# Mutations in a minibinder against tRNA(adenine(34)) deaminase

The target was tRNA(adenine(34)) deaminase from the Bacteroidota/Chlorobiota group.

Target sequence: MNEHSIFMRRCMELAEIARQRGDSPVGSVLVLDGQIIAEGIEGGKTHRDITYHAEIEAIRQATEKLSSQDLSACTMYTTHEPCIMCSYVIRHTRISSVVMAITTGDIGGSSSAYPLLKDITIKKWGPPPELIELTS

Starting binder: GLSPAERRRYRARAERAAERAFRAGDRARLRRIFREAERVFREPRSDEAGLFLKIAMLIGDEALEIRVYKRYYHQYR

A model of the two together, with the target as the first chain:
């Protein structure tokens, strides 16, 4: 089992916690130097807060833990393709890689008409992250 | 179809059987439990999708885990 599989399995465990709470089953982790430094569990329905996405919660944890908004050394693993909102935050924190299990299409940040994760025109964001969709 | 009570009972039995098979190292039994659960729950609800994912994780087959996730968790976002 490679390292991508280990971290994605953790995301699925976090997603199951969300499902058991009645939230969408989405989980995310941030990895720095081969170690999970932050974990996010979807909580939008539980908290009545549409911004309470797993990706956002993982980023909040990471920025607090590192005392920095620069996450350029980090890889995000997430069960679902980041939406437009999460994609903005991923770009603004400069996360260098995003590994996902499912693409979402409609408002996904890489597979939709709004591909913020691939944008090269906003200079302050720097280069786009590497995007990896895990296949079965 | 199955009643809510029948669904809960089957899930509990399947989960216990899967845990026993896992402790015994019986991967073939785990795969049989998985296939039976999919036949019983042809239109799975959230809890049945959770059961499928748990059994796939006990089997330890990454391809199966991802396939279950893509097939039954696709609509959530």
């Amino acid at each position: 089992m490679n390292e991508h599989s280990i971290f994605m399995r953790r995301c699925m465990e976090l997603a199951e916690i969300a499902r058991q709470r009645g939230d969408s089953p989405v989980g995310s982790v941030l990895v720095l130097d081969g170690q999970i430094i932050a974990e996010g569990i979807e909580g939008g329905k539980t908290h009545r807060d549409i911004t309470y996405h797993a990706e956002i919660e993982a980023i909040r944890q990471a920025t607090e833990k590192l005392s920095s908004q620069d996450l350029s050394a980090c890889t995000m693993y997430t069960t679902h393709e980041p939406c437009i909102m999460c994609s903005y935050v991923i770009r603004h924190t400069r996360i260098s890689s995003v590994v996902m299990a499912i693409t979402t299409g409609d408002i996904g940040g890489s597979s939709s008409a709004y591909p913020l994760l691939k944008d090269i025109t906003i200079k302050k964001w720097g280069p786009p992250p590497e995007l990896i969709e895990l296949t079965s | 179809g199955l009643s809510p009570a029948e669904r809960r009972r089957y899930r509990a039995r399947a989960e216990r059987a899967a845990e026993r098979a896992f402790r015994a190292g019986d991967r073939a039994r785990l795969r049989r439990i998985f296939r039976e659960a999919e036949r019983v729950f042809r239109e799975p609800r959230s809890d049945e999708a959770g059961l499928f994912l748990k059994i796939a994780m006990l089997i330890g087959d990454e391809a199966l885990e991802i396939r279950v996730y893509k097939r039954y968790y696709h609509q959530y976002r």

All structures and binding effects described here were predicted by computation, not measured.

## Trial 1: E65→Q/Y69→V

On binder helix 4, E65 formed a salt bridge with target R9, while Y69 occupied a pocket of target M12, T79, H80 and I102 and hydrogen-bonded to the P25 backbone. The variant scored below the starting design. No reliable complex was obtained to explain why.

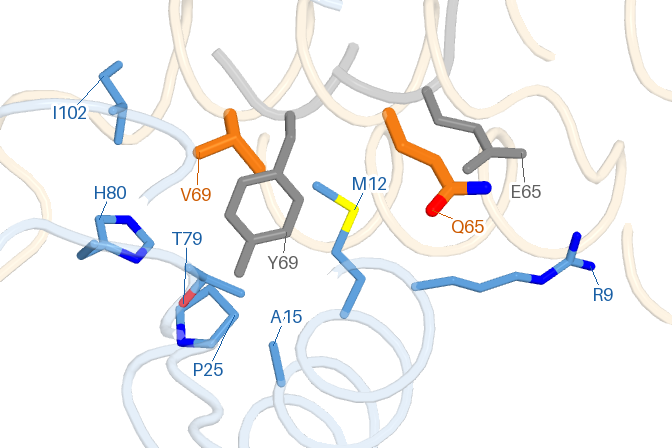
E65→Q/Y69→V, with old side chains gray, new ones orange, and target residues, including R9, M12 and H80, blue. Each close-up shows one of several predicted models, with close polar atoms joined by dashes; a bond that most other predictions lack is treated as absent in the text.

## Trial 2: A12→R/Y69→F

Binder A12, on helix 1, lacked steady target contacts; Y69 filled the pocket. This pair scored above the starting design and became the parent. R12 stayed unengaged, while F69 lost the hydrogen bond and added target A15, suggesting that the pocket preferred a nonpolar ring.

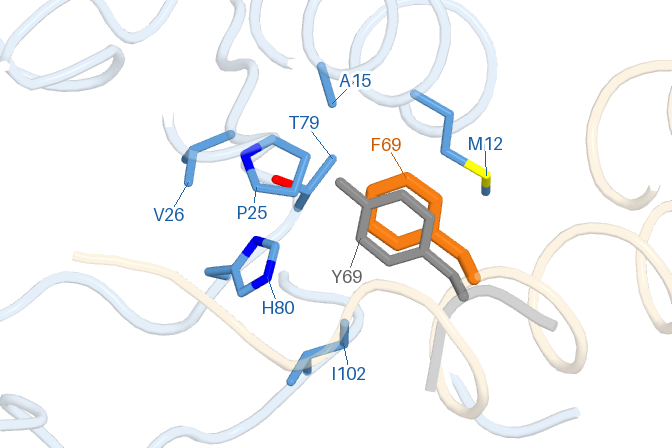
Y69→F among target M12, A15, P25 and H80.

## Trial 3: S46→Q/I66→V

Binder S46, on helix 3, hydrogen-bonded to target R19; I66, on helix 4, lay against target L134 and S136. A weaker binder was expected. Q46 touched R19 without hydrogen bonding and the shorter V66 missed L134; either loss could have mattered.

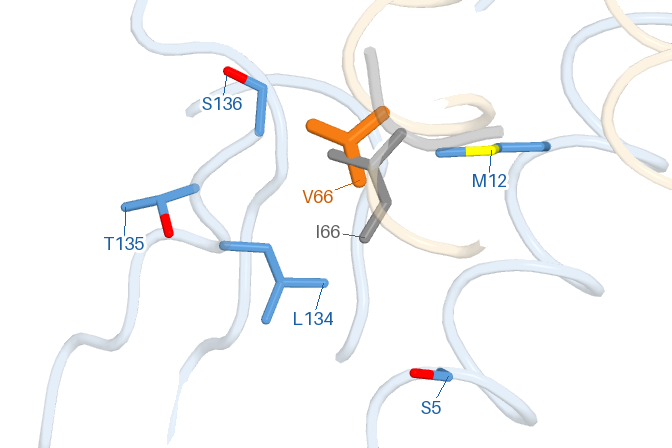
I66→V beside target L134 and S136.

## Trial 4: M57→W/F69→W

On binder helix 3, M57 covered target R9, M12 and E13, while F69 held the pocket. The double tryptophan scored far below the parent. It could not be placed reliably, possibly because of the added bulk.

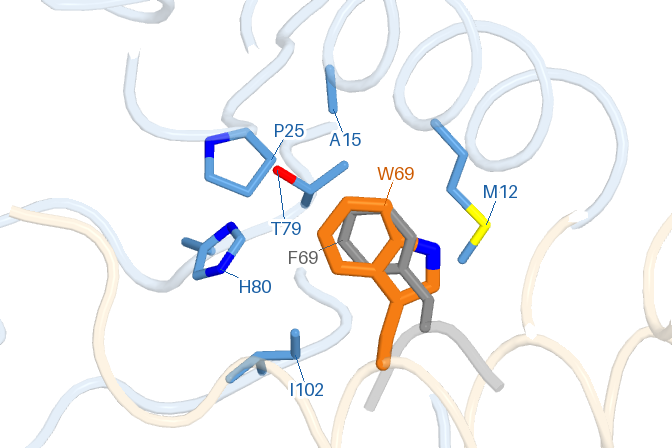
F69→W with target M12, H80 and I102.

## Trial 5: M57→R/Y73→F

Binder M57 rested on the target helix. Y73, in the binder's terminal loop, touched target R19 and P25 and hydrogen-bonded to E16 and, through its backbone, H80. The variant scored below the parent. F73 lost the E16 bond, binder I66 left target L134, and R57 only grazed target R9 and E13, perhaps because charged arginine replaced methionine's nonpolar packing poorly.

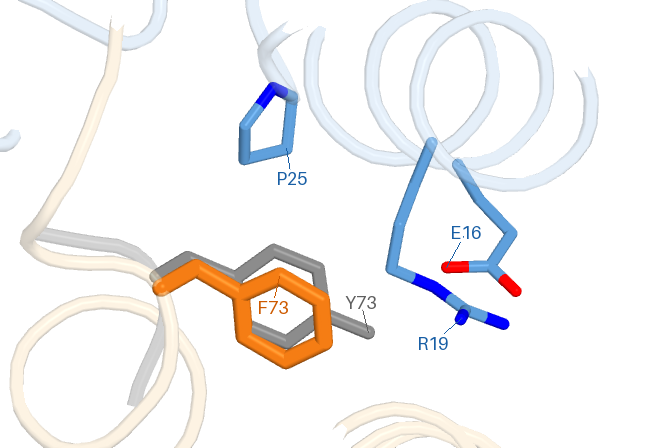
Y73→F near target E16, R19 and P25.

## Trial 6: A63→T/F69→V

Binder A63, on helix 4, skimmed target S136, and F69 sat in the pocket. The result was expected to be a much weaker binder. T63 settled against S136, but V69 reached only target M12 and I102, probably underfilling the pocket. Binder K70 also lost its hydrogen bond to the target L134 backbone.

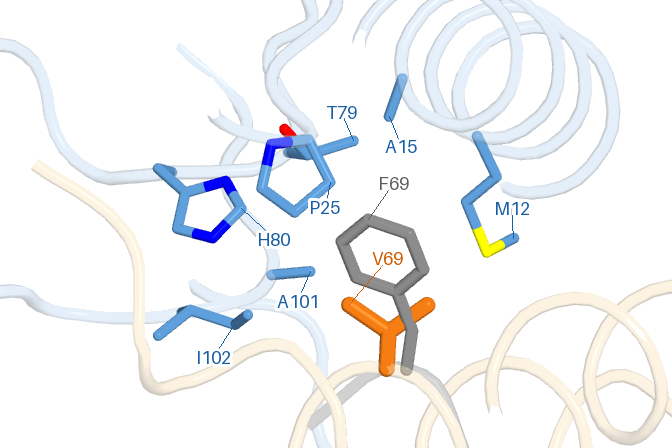
F69→V among target M12, T79 and I102.

## Trial 7: F22→E/F69→Y

Binder F22, on helix 1, had no steady target partner, unlike F69 in the pocket. The pair scored below the parent. E22 remained unengaged, and Y69 hydrogen-bonded to target T79 and the P25 backbone. Those bonds may not have repaid burying a hydroxyl, although F22→E could also have contributed.

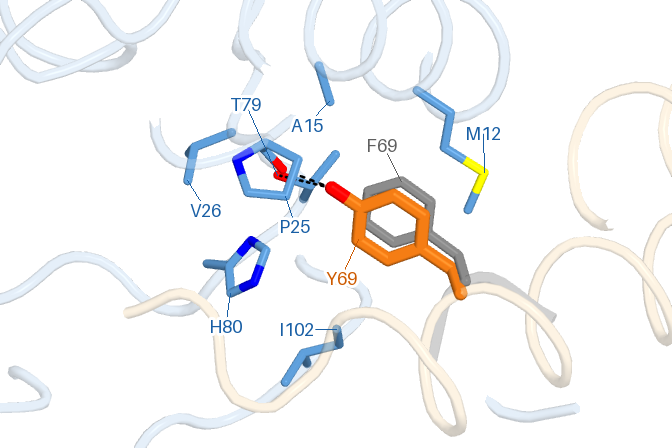
F69→Y beside target P25, T79 and H80.

## Trial 8: S46→E/M57→Y

Binder S46 hydrogen-bonded to target R19, and M57 spanned target R9, M12 and E13. These mutations scored far below the parent. E46 touched R19 without forming a salt bridge, and Y57 kept only R9. A rigid ring probably followed this helix less well than flexible methionine.

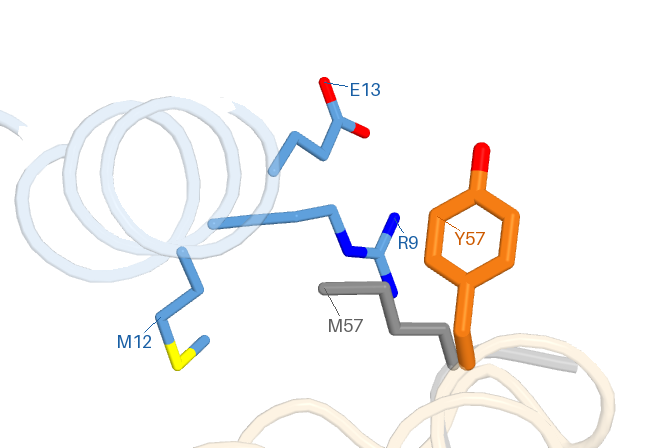
M57→Y against target R9, M12 and E13.

## Trial 9: E62→D/I66→L

On binder helix 4, E62 touched target M1 and hydrogen-bonded to S5, while I66 met target L134 and S136. A much stronger binder was expected, and it became the parent. D62 preserved the old contacts and L66 added target T135, suggesting that leucine's shape better matched the target's C-terminal end, though neither mutation was tested alone.

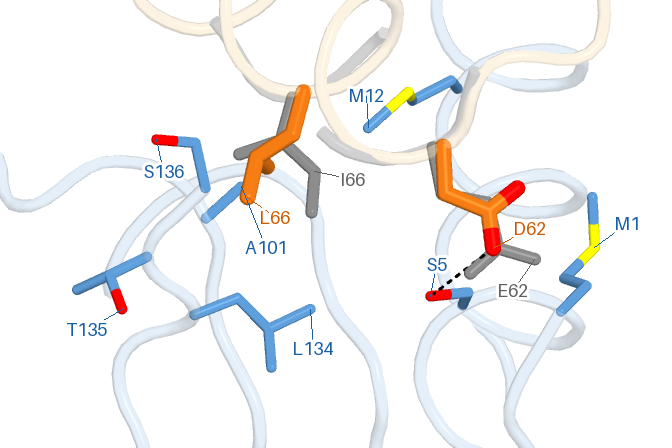
E62→D/I66→L near target S5, L134, T135 and S136.

## Trial 10: E48→D/M57→S

On binder helix 3, E48 lacked steady contacts; M57 covered target R9, M12 and E13, its backbone hydrogen-bonding to R9. The variant scored far below the parent. Neither new residue engaged the target, binder L53 left target M12, and binder S46 stopped hydrogen-bonding to target R19. Gains by binder E65, K70 and Y73 apparently could not compensate.

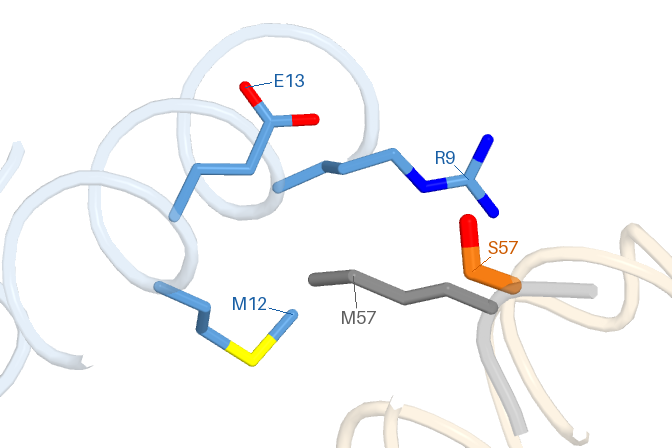
M57→S with target R9, M12 and E13.

## Trial 11: M57→Y/Y73→V

Binder M57 lay along the target helix, and Y73 contacted target E16, R19, P25 and H80. Replacing them was expected to give a much weaker binder. The complex was too uncertain to interpret, though M57→Y had also accompanied a large decline in trial 8.

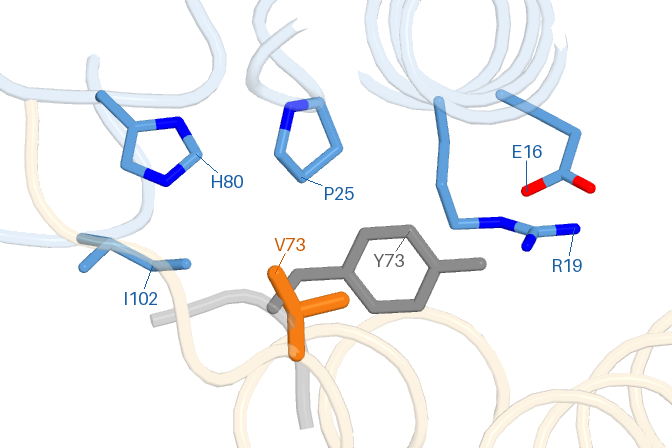
Y73→V near target E16, R19 and P25.

## Trial 12: F69→S/Y76→V

Binder F69 filled the pocket, and loop residue Y76 leaned on target T104. This variant scored far below the parent. No dependable binding arrangement emerged; serine was plausibly too small and polar for the pocket.

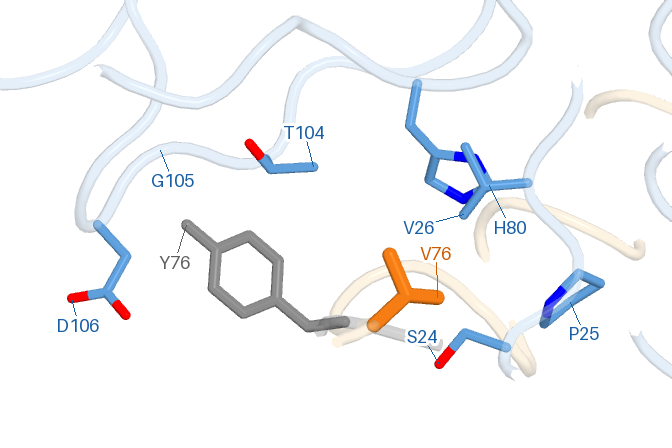
Y76→V beside target S24, P25 and T104.

## Trial 13: F69→H/Y76→I

The same binder rings, in the pocket and against target T104, were replaced differently. A much weaker binder was again expected. Contacts could not be assigned, so histidine's polarity and the loss of the loop's ring both remained possible causes.

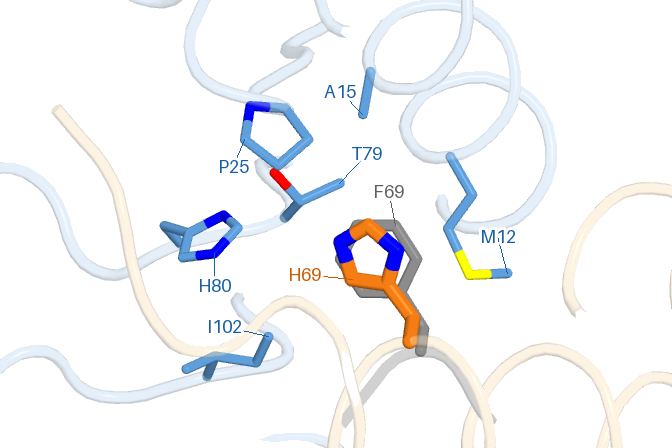
F69→H among target M12, H80 and I102.

## Trial 14: E65→N/L66→A

Binder E65 paired with target R9, and L66 contacted target L134, T135 and S136. The shorter side chains scored far below the parent. The binder's placement was unreliable, perhaps because both a complementary charge and nonpolar bulk had been removed.

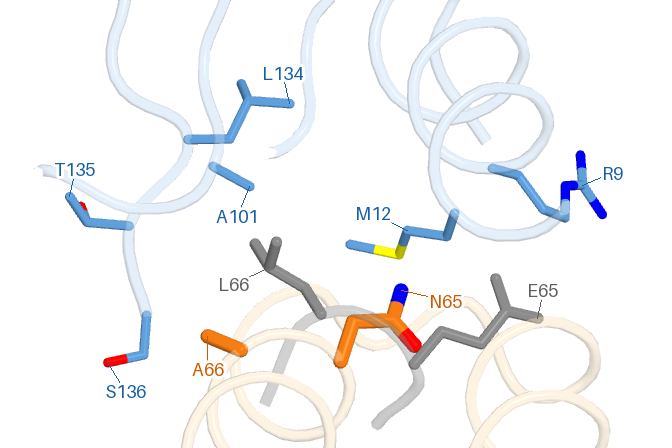
E65→N/L66→A with target R9, L134 and S136.

## Trial 15: D62→S/Y73→F

Binder D62 touched target M1 and hydrogen-bonded to S5; Y73 hydrogen-bonded to target E16. The pair scored above the parent and replaced it. S62 only brushed M1 and S5, while F73 lost E16 but retained target R19, P25 and H80. The contacts did not explain the gain, but it cast suspicion on M57→R in trial 5.

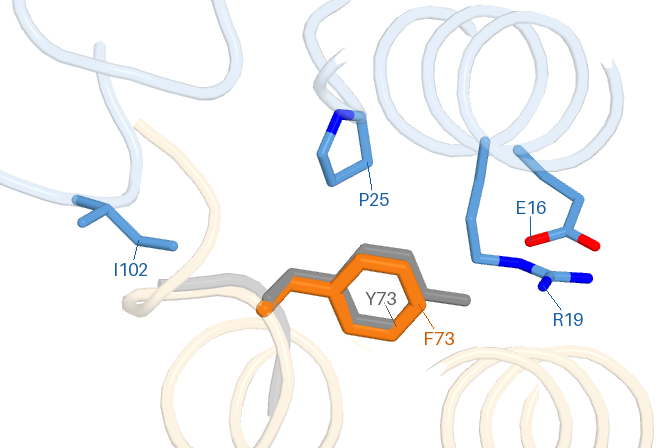
Y73→F beside target E16, R19, P25 and I102.

## Trial 16: R67→K/F69→L

Binder R67, on helix 4, grazed target S136, and F69 occupied the pocket. The variant was expected to be a weaker binder. K67 had no steady partner, and L69 lost target A15 and H80, although binder E65 gained target M12. Nonpolar character without the ring's reach seemed insufficient.

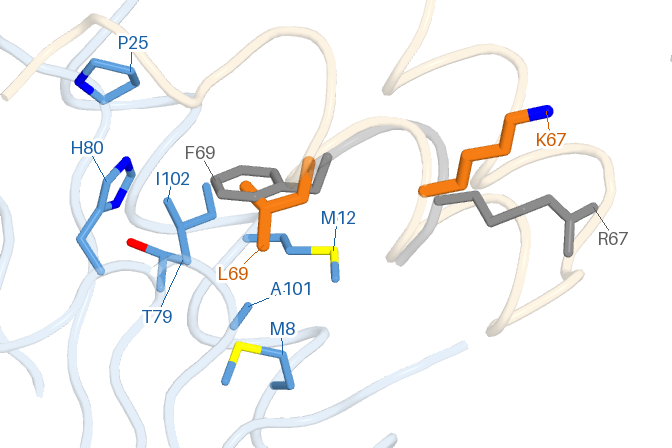
R67→K/F69→L near target M12, T79 and I102.

## Trial 17: D47→E/K70→E

Binder D47, on helix 3, formed a salt bridge with target R19. K70, on helix 4, paired with target E133, touched I102 and hydrogen-bonded to the A101 and L134 backbones. The variant scored below the parent. E47 hardly reached R19, E70 kept only I102, and binder M57 and L66 also lost contacts. Glutamate at 70 probably repelled E133 and could not donate hydrogen bonds.

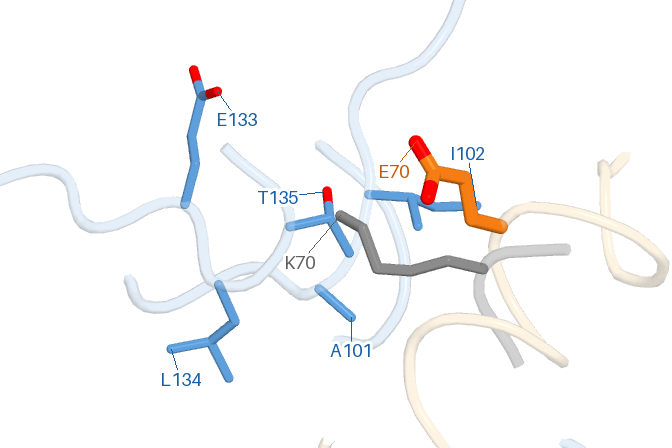
K70→E beside target A101, I102, E133 and L134.

## Trial 18: S62→G/L66→K

Binder S62 skimmed target M1 and S5; L66 nestled against target M12, L134, T135 and S136. These substitutions scored far below the parent. G62 disengaged, and K66 hydrogen-bonded to the T135 backbone but left M12 and L134. Binder K70 lost its bonds to target A101 and E133. Charge probably suited the nonpolar patch poorly, and glycine may have loosened the helix.

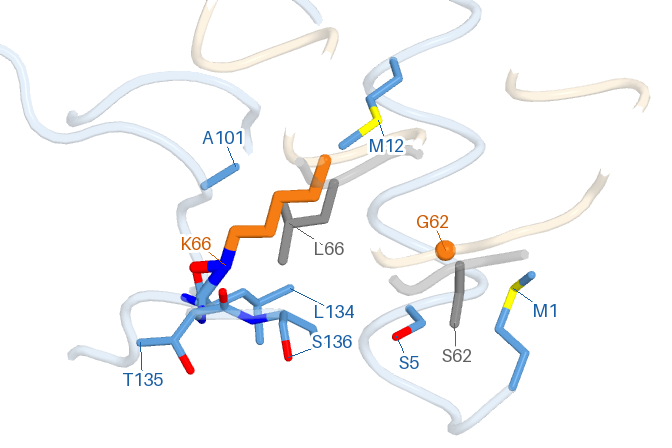
S62→G/L66→K near target S5, M12, L134 and T135.

## Trial 19: R67→H/Y76→F

Binder R67 lightly touched target S136, while Y76 now rested on target P25, its backbone hydrogen-bonding to S24. A weaker binder was expected. H67 remained marginal, F76 only brushed target S24 and T104, and binder L53 left target M12. Tyrosine's hydroxyl may have helped position the loop indirectly.

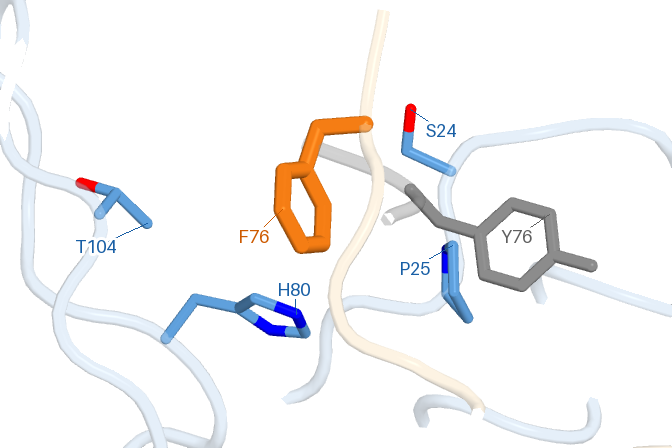
Y76→F with target S24, P25 and T104.

## The final design and the target's preferences

The best design came from trial 15. It carried A12→R/E62→S/I66→L/Y69→F/Y73→F and was expected to be a much stronger binder than the start.

Final binder: GLSPAERRRYRRRAERAAERAFRAGDRARLRRIFREAERVFREPRSDEAGLFLKIAMLIGDSALELRVFKRYFHQYR

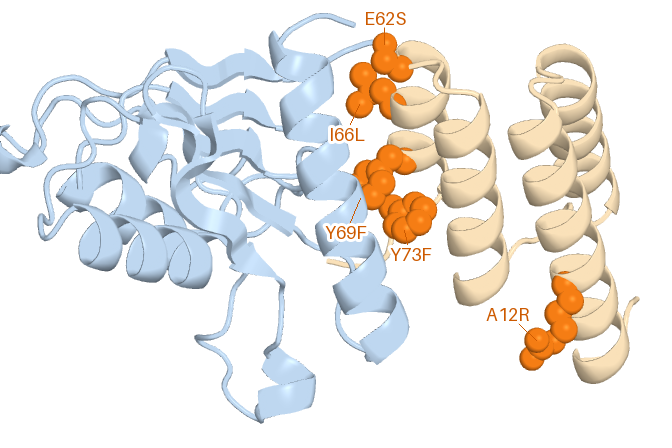
The final complex, with the target pale blue, the binder pale orange and side chains differing from the start as orange spheres.

Because mutations came in pairs, preferences at single positions remained inferences. The predictions favored a nonpolar cluster around target M12: phenylalanine at binder position 69 to fill the pocket, leucine at 66 against target L134 to S136, and flexible methionine at 57, supported by binder L53.

Around this cluster, they favored specific polar partners: binder S46 and D47 for target R19, binder E65 for target R9, and binder K70 for target E133 and the nearby backbone. In the binder's loop, they favored an aromatic ring at 73 and tyrosine at 76 against target P25. Binder R77, never varied, formed salt bridges with target E42 and E55.

The predictions disfavored smaller, bulkier or more polar residues at binder position 69, every replacement tried at 57, short or charged residues at 66, and charge reversal at 70. Side-chain hydrogen bonds from 62, 69 and 73 appeared dispensable.